Interviewer: The target is acyl carrier protein from Bacillus: MEDTNKEKIIQIVWCCVEEVNESLENKIDLKKGLKAHLYDWEGYLDSLGLVSLLVSIEQGLEDELGLSVDLVNLDTMSQHNSPFKTIETLVAYIIECQETLKSLT

The starting nanobody, numbered sequentially rather than by an antibody scheme, is: EVQLLESGGGEVQPGGSLRLSCAASGFTLDDLVMSWYRQAPGKQREWVSVIFLFGATIFAESVKGRFTISRDNAKNTLYLQMSSLRAEDTAVYYCARRDIGSPPGDGDSWGQGTLVTVKP

Predicted starting complex, target first:
Amino acid sequence: MEDTNKEKIIQIVWCCVEEVNESLENKIDLKKGLKAHLYDWEGYLDSLGLVSLLVSIEQGLEDELGLSVDLVNLDTMSQHNSPFKTIETLVAYIIECQETLKSLT
Amino acid sequence: EVQLLESGGGEVQPGGSLRLSCAASGFTLDDLVMSWYRQAPGKQREWVSVIFLFGATIFAESVKGRFTISRDNAKNTLYLQMSSLRAEDTAVYYCARRDIGSPPGDGDSWGQGTLVTVKP
């Protein structure tokens, strides 16, 4: 069941990325799968695009998994090693948040 | 040596606001998961909020929408901004860090706490 839950997180994030990608002039390279760059020097999202993506993901996590996490933090969005670099790093960060919440409760 | 020192507690009327501070010494906050807990008289300590390395936050349902958590790495200080306070928020509030190499929970470093009293 935990593997199925991680697959749900991946699916939520992927679907949100596809949706944001539809509105971009320069498309995120989804052929790279989870390695696709989002918000870094190789990615095509600006800060507005990243916030839009994160808000969509937050809604999906709450709707599908009941996970209420605030992912948007303006101070960390400009950090070089942020979790928003690729789909893979973003998924890993969300999984970490979920697993930490389980240990706190 | 590692120390956490909570401050900013006090007496407040319902609907009021307080900001709690947690000054850290002997370590830096910047690579750690930090949290707030509280303990009301005669009750078990309960989790309130957590902030992650890159600023993601999660709140207990009872405080969601009323509390925010933040940190200032330059001052090495964790904050809990409380608003719309209610009588049930009366408790001693503790900040905590997760100790690397210790089991979650019992192995965490804790401060001595700061008392928040919300008068009826």
């Amino acid at each position: 069941m935990e593997d199925t839950n991680k697959e749900k997180i991946i699916q939520i994030v992927w679907c949100c990325v596809e949706e944001v990608n539809e509105s971009l002039e320069n498309k995120i390279d989804l052929k790279k799968g989870l390695k696709a760059h989002l918000y870094d020097w190789e990615g095509y999202l600006d800060s507005l695009g990243l916030v839009s993506l994160l808000v969509s993901i937050e809604q999906g996590l709450e709707d599908e998994l009941g996970l209420s996490v605030d992912l948007v933090n303006l101070d960390t969005m400009s950090q070089h090693n942020s979790p928003f670099k690729t789909i893979e790093t973003l998924v890993a960060y969300i999984i970490e948040c979920q697993e930490t919440l389980k240990s706190l409760t | 040596e590692v120390q956490l020192l909570e401050s900013g507690g006090g007496e407040v009327q319902p609907g009021g606001s307080l900001r709690l501070s947690c000054a850290a010494s002997g370590f830096t906050l910047d690579d750690l998961v930090m949290s707030w807990y509280r303990q009301a008289p005669g009750k078990q300590r309960e989790w309130v909020s957590v902030i992650f390395l890159f600023g993601a936050t999660i709140f207990a349902e009872s405080v969601k929408g009323r509390f925010t958590i933040s940190r200032d790495n330059a001052k090495n200080t964790l904050y809990l901004q409380m608003s719309s306070l209610r009588a049930e928020d009366t408790a001693v509030y503790y900040c905590a860090r997760r100790d690397i190499g210790s089991p979650p929970g019992d192995g965490d470093s804790w401060g001595q706490g700061t008392l928040v009293t919300v008068k009826p």

Designer: All structures and outcomes here are computed, not measured.

Interviewer: How does the first trial fare, with F52Q, A56N and P104H in the binder?

Designer: It scores below the start. In the binder's CDR2, F52 originally lies against the target's helical Y93, C97 and T100, while A56 meets target L71 and Y93. P104 in CDR3 only grazes the target. The variant has no reliable pose, so I can only infer that polar amides suit this largely nonpolar patch poorly.

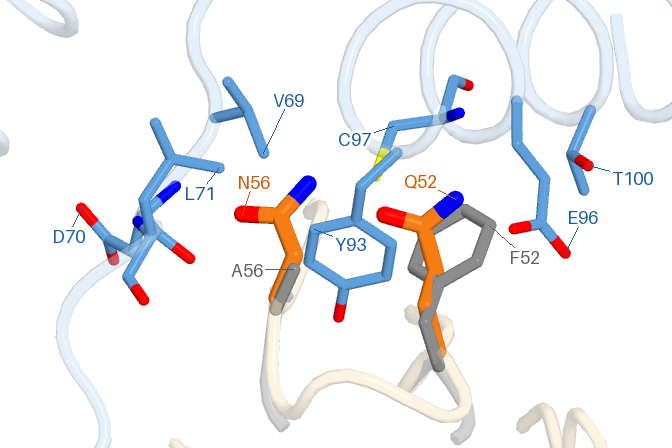
F52Q and A56N are overlaid on the earlier pose near target L71, Y93 and C97, with old side chains gray, new ones orange and target residues blue. The close-ups each come from a single predicted structure, whose polar contacts are dashed; a bond that most other predictions lack is treated as absent in the text.

Interviewer: What about V33F with A56R?

Designer: The pair comes out behind the start in the prediction. Binder V33 in CDR1 only brushes target T100, whereas A56 sits against target L71 and Y93. A long, charged arginine may not fit there, but the new placement is uncertain and either change could be responsible.

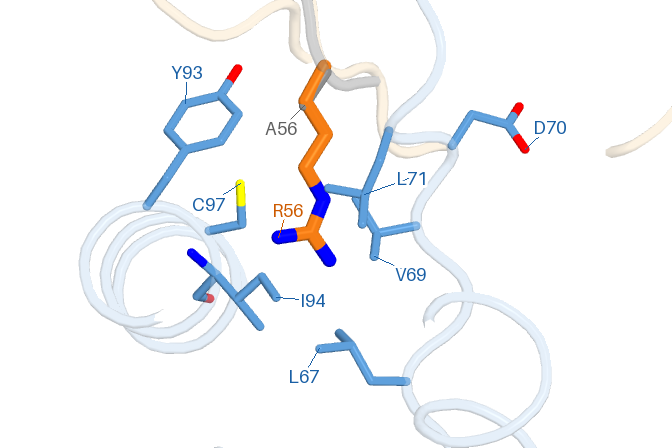
A56R is overlaid on the earlier pose near target V69, L71 and Y93.

Interviewer: And T57R alone?

Designer: It is predicted to be beneficial and becomes the current lead. Like threonine, arginine at this CDR2 position forms a main-chain hydrogen bond with target D70. It also rests against D70 and hydrogen-bonds to the backbone of target V72. Its reach and positive charge probably suit this acidic loop.

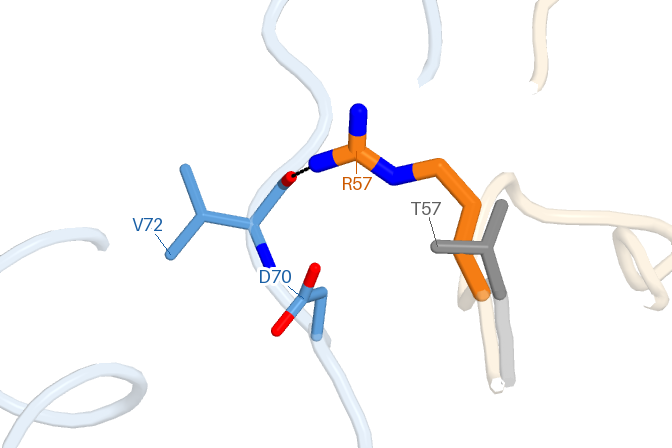
T57R is shown with target D70 and V72.

Interviewer: What happens on adding L32Y, F59S and G101S?

Designer: The variant scores above the current lead, and all three changes carry forward. None of the new residues holds a steady target contact, and binder F59's faint touch on target D70 disappears. Elsewhere, binder R57 trades its bond to target V72 for a salt bridge with D70, and a backbone hydrogen bond to target Y93 shifts from binder F54 to L53. The benefit may be indirect, and no single change can claim it.

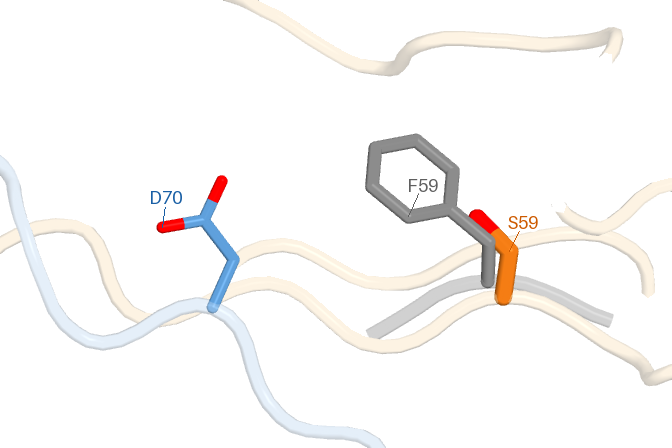
F59S is shown beside target D70.

Interviewer: How does G55L do?

Designer: It is expected to reduce affinity relative to the current lead. Binder G55 in CDR2 hydrogen-bonds through its backbone to target N73. Leucine replaces that bond with packing against target N73 and T76, and the bond to Y93 returns from binder L53 to F54. Glycine may allow a backbone shape that is worth more than the added packing.

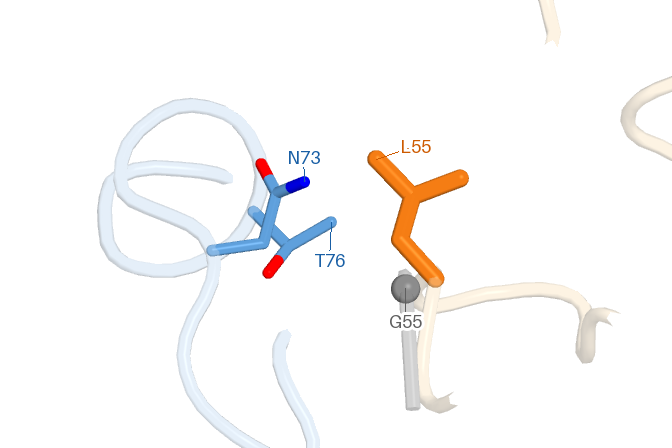
G55L is shown with target N73 and T76.

Interviewer: What of F52Y together with R57T?

Designer: That trial falls far behind the current lead in the prediction. Threonine cannot make binder R57's salt bridge to target D70, and it has already scored below arginine. Tyrosine adds a hydroxyl where binder F52 meets target C97 and T100. That may cost something too, but there is no dependable pose to inspect.

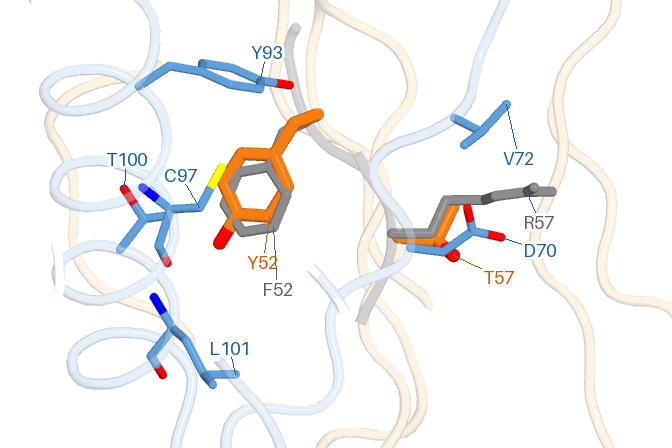
F52Y and R57T are overlaid on the earlier pose near target D70, C97 and T100.

Interviewer: And S59F with R98K?

Designer: Together they are computed to be favorable, giving a new current lead. The restored F59 brushes target D70. In CDR3, R98's hydrogen bond to target S103 gives way to glancing contacts with S103 and L104, and binder P104 stops packing against S103. Meanwhile, binder F54 gains contact with target S82, and R57 regains its bond to target V72. Better seating of CDR2 may outweigh the CDR3 losses.

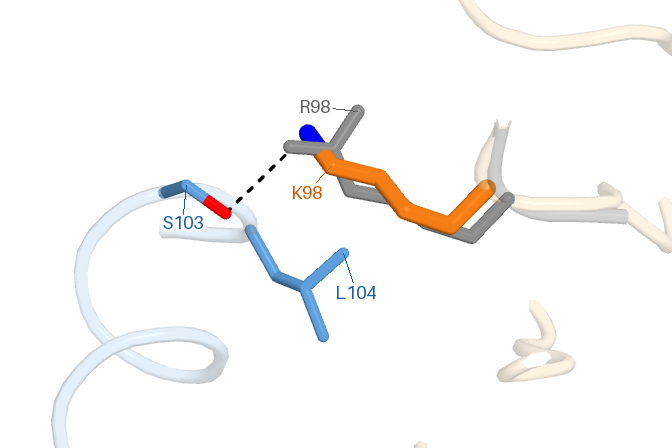
R98K is shown with target S103 and L104.

Interviewer: Where do G55E, R57Y and K98R land?

Designer: Far below the current lead in the prediction. Binder G55 and R57 normally hold the target loop at D70, V72 and N73, while K98 hardly engages the target. Adding a negative charge and removing a positive one near D70 is plausibly unfavorable, although the variant cannot be placed with confidence.

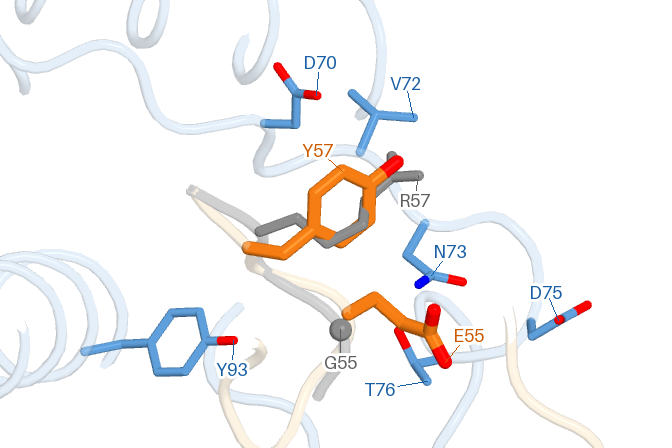
R57Y and G55E are overlaid on the earlier pose near target D70, V72 and N73.

Interviewer: Suppose K98R comes with F52Y and I58E instead?

Designer: That combination is predicted to be strongly deleterious. Binder I58 lies against target V69 and L101, a hydrophobic pair that would offer glutamate's charge no partner. F52Y also alters the ring beside target C97 and T100. The new contacts are unresolved, and the three changes cannot be separated.

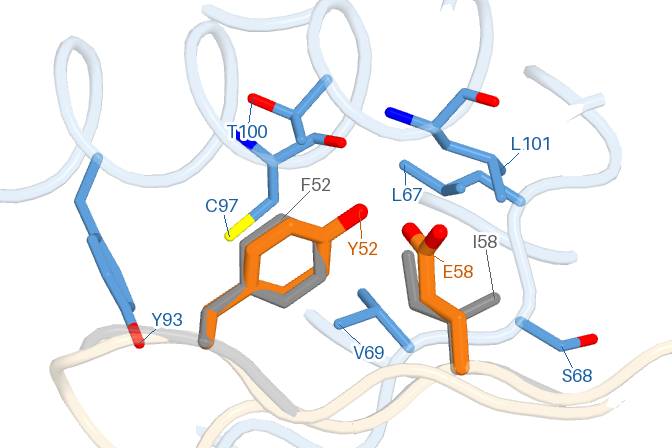
F52Y and I58E are overlaid on the earlier pose near target V69, C97 and L101.

Interviewer: What does S35F do?

Designer: It is expected to enhance affinity and joins the current lead. Serine at this CDR1 position scarcely reaches target L104, whereas phenylalanine packs against it, a natural match for a leucine. Binder F52 also gains contact with target Y93 and E96, and binder A56 with target L71. These gains apparently outweigh the packing lost between binder W47 and target T105, and between binder V50 and target L104.

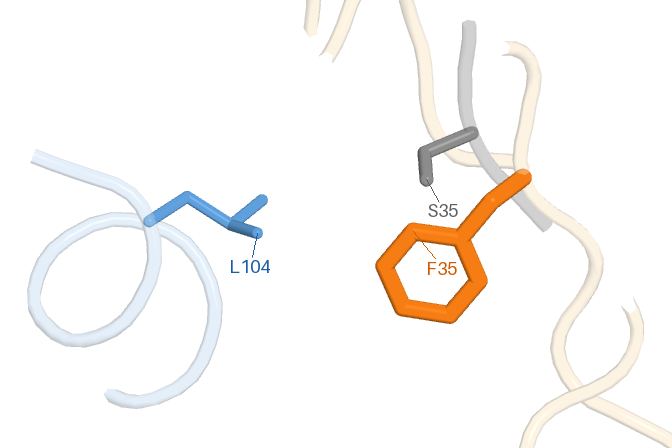
S35F is shown beside target L104.

Interviewer: How about R57T, I58Y and F59Y?

Designer: They score far below the current lead. The trial removes the arginine that reaches target D70 and V72, puts a bulky ring where I58 meets target V69 and L101, and adds a hydroxyl at the peripheral position 59. Lost bonding and crowding are both plausible, but no trustworthy pose emerges.

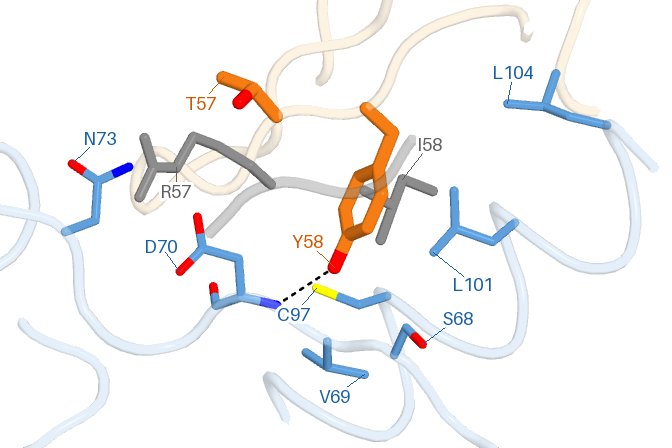
I58Y and R57T are shown with target V69, D70 and L101.

Interviewer: And F54Y, G55A and R57N?

Designer: This set is computed to be highly unfavorable. In the current lead, binder F54 nestles among target N81, S82, P83 and Y93, where an extra hydroxyl may not fit. Alanine could restrict the backbone near target N73, and asparagine lacks arginine's reach and charge near D70. Without a settled pose, these remain inferences.

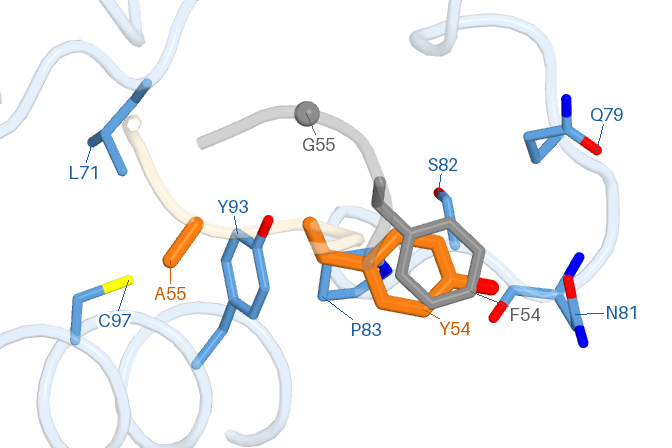
F54Y and G55A are overlaid on the earlier pose near target N81, P83 and Y93.

Interviewer: What comes of F54W with A56V?

Designer: The pair is expected to reduce affinity sharply. Tryptophan keeps phenylalanine's packing partners and adds target Q79. Valine still meets target L71 and Y93 but lacks alanine's backbone bond to Y93. Binder F52 loses target E96 and R57 loses target V72, although binder R57 and K64 gain salt bridges to target D70 and E62, respectively. Extra bulk may shift CDR2, but these mixed contacts do not explain so large a drop.

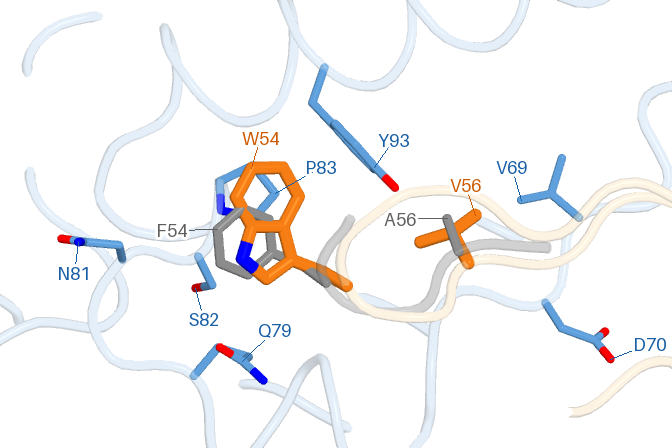
F54W and A56V are shown with target Q79, P83 and Y93.

Interviewer: What about F54L by itself?

Designer: It comes out far behind the current lead in the prediction. Leucine keeps contact with target P83 and Y93 and the backbone bond to T76, but no longer reaches N81 or S82. New backbone bonds from binder L54 and G55 to target Y93 do not compensate. The broad, flat phenyl ring probably fills this site better.

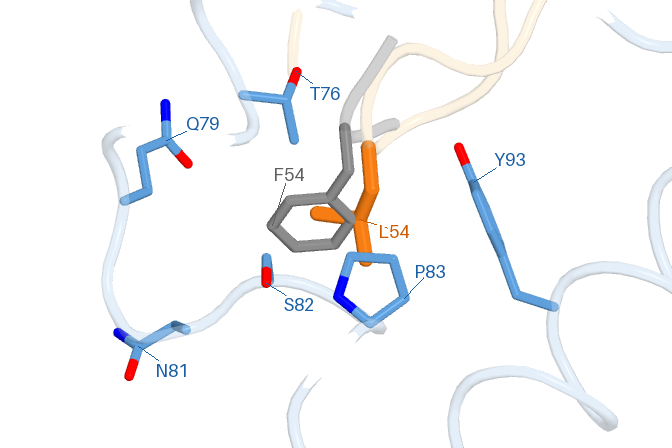
F54L is shown with target N81, S82, P83 and Y93.

Interviewer: How do I51T, G55L and A56Y fare?

Designer: They are predicted to be very deleterious. Binder I51 only skims target N73, but G55 bonds to it, and G55L has already scored lower alone. Tyrosine may also be too large for alanine's place against target L71 and Y93. The prediction leaves the variant's position uncertain.

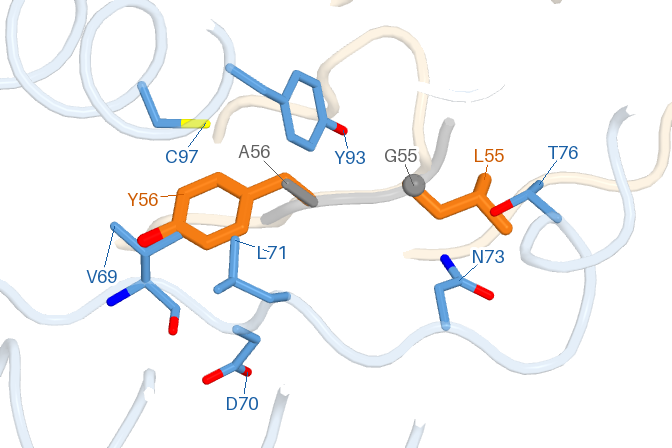
A56Y and G55L are overlaid on the earlier pose near target L71, N73 and Y93.

Interviewer: And F54Q?

Designer: It scores below the current lead. Glutamine retains target P83 and Y93 but loses N81, S82 and the backbone bond to T76. Binder A56 also loses target L71, while G55 gains a backbone bond to target Y93. This again suggests that the phenyl ring's shape matters, though the contacts do not explain why glutamine costs less than leucine.

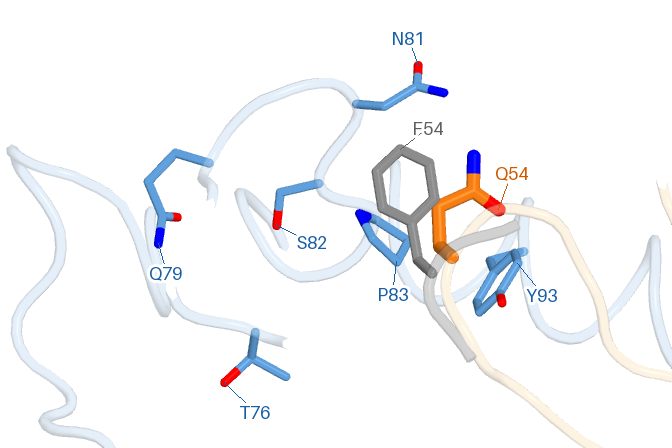
F54Q is shown with target T76, N81, P83 and Y93.

Interviewer: What is the result for G55N, R57K and F59T?

Designer: The trial is computed to be unfavorable. Asparagine lies against target N73 and T76 without glycine's backbone bond. Lysine keeps the main-chain bond to target D70 but loses arginine's packing there and its bond to V72, and threonine makes no lasting contact. Binder F52 and A56 lose some packing too. Positive charge alone may be insufficient at 57, though this trial does not isolate it.

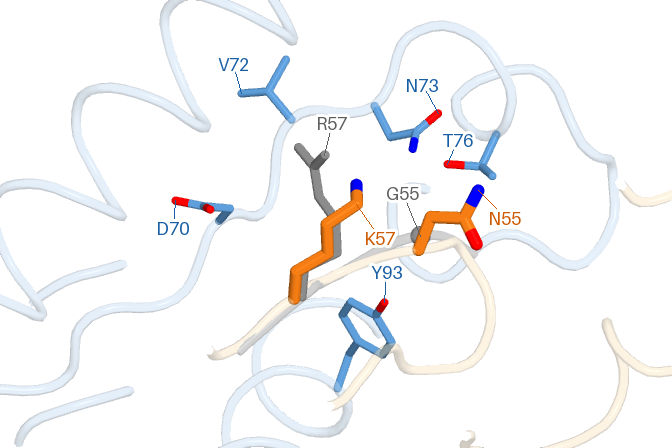
R57K and G55N are shown with target D70, V72, N73 and T76.

Interviewer: How do V50L, F54L and A56Y do together?

Designer: They score far below the current lead. There, binder V50 in CDR2 only grazes target L104, while binder F54 sits among target N81, S82, P83 and Y93. F54L has already fallen far behind on its own, and tyrosine at 56 may crowd target L71 and Y93. The variant's placement is unreliable, so the share of each change is unknown.

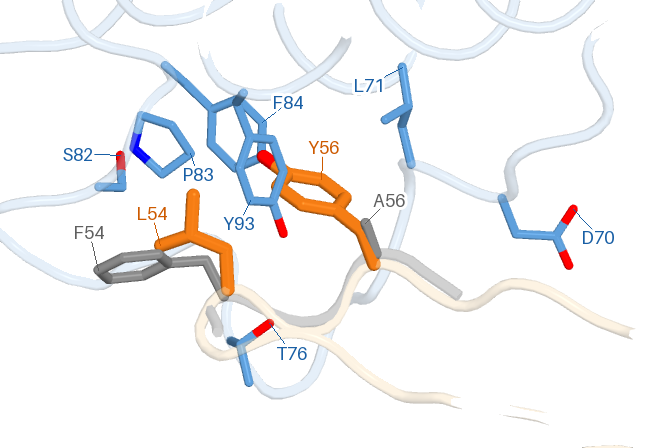
F54L and A56Y are overlaid on the earlier pose near target L71, S82, P83 and Y93.

Interviewer: Which design is best overall?

Designer: The one carrying L32Y, S35F, T57R, R98K and G101S, which is predicted to be far better than the start and has a confidently modelled interface: EVQLLESGGGEVQPGGSLRLSCAASGFTLDDYVMFWYRQAPGKQREWVSVIFLFGARIFAESVKGRFTISRDNAKNTLYLQMSSLRAEDTAVYYCARKDISSPPGDGDSWGQGTLVTVKP

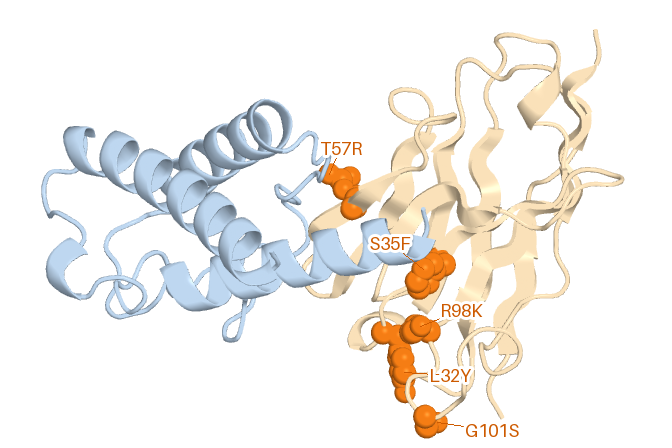
The whole final complex is shown with the target pale blue, the binder pale orange and the side chains that differ from the start as orange spheres.

Interviewer: What does this target want from a binder?

Designer: The predictions favor an interface carried mainly by CDR2. Binder F52 lies along the target helix at Y93, E96, C97 and T100, and F54 fits between target Y93 and the loop from N81 to P83. Hydrophobic binder residues F35, W47 and I58 cover target L104, L101 and V69. For polar contacts, the predictions favor arginine at 57 against target D70 and V72, and glycine at 55 beside target N73, with framework K64 bonding to target S68.

They disfavor leucine or glutamine at binder position 54, leucine at 55 and threonine at 57. They also lean toward keeping A56 small and avoiding polar groups at 52 and 58 and larger rings at 54, although that evidence comes only from combined changes.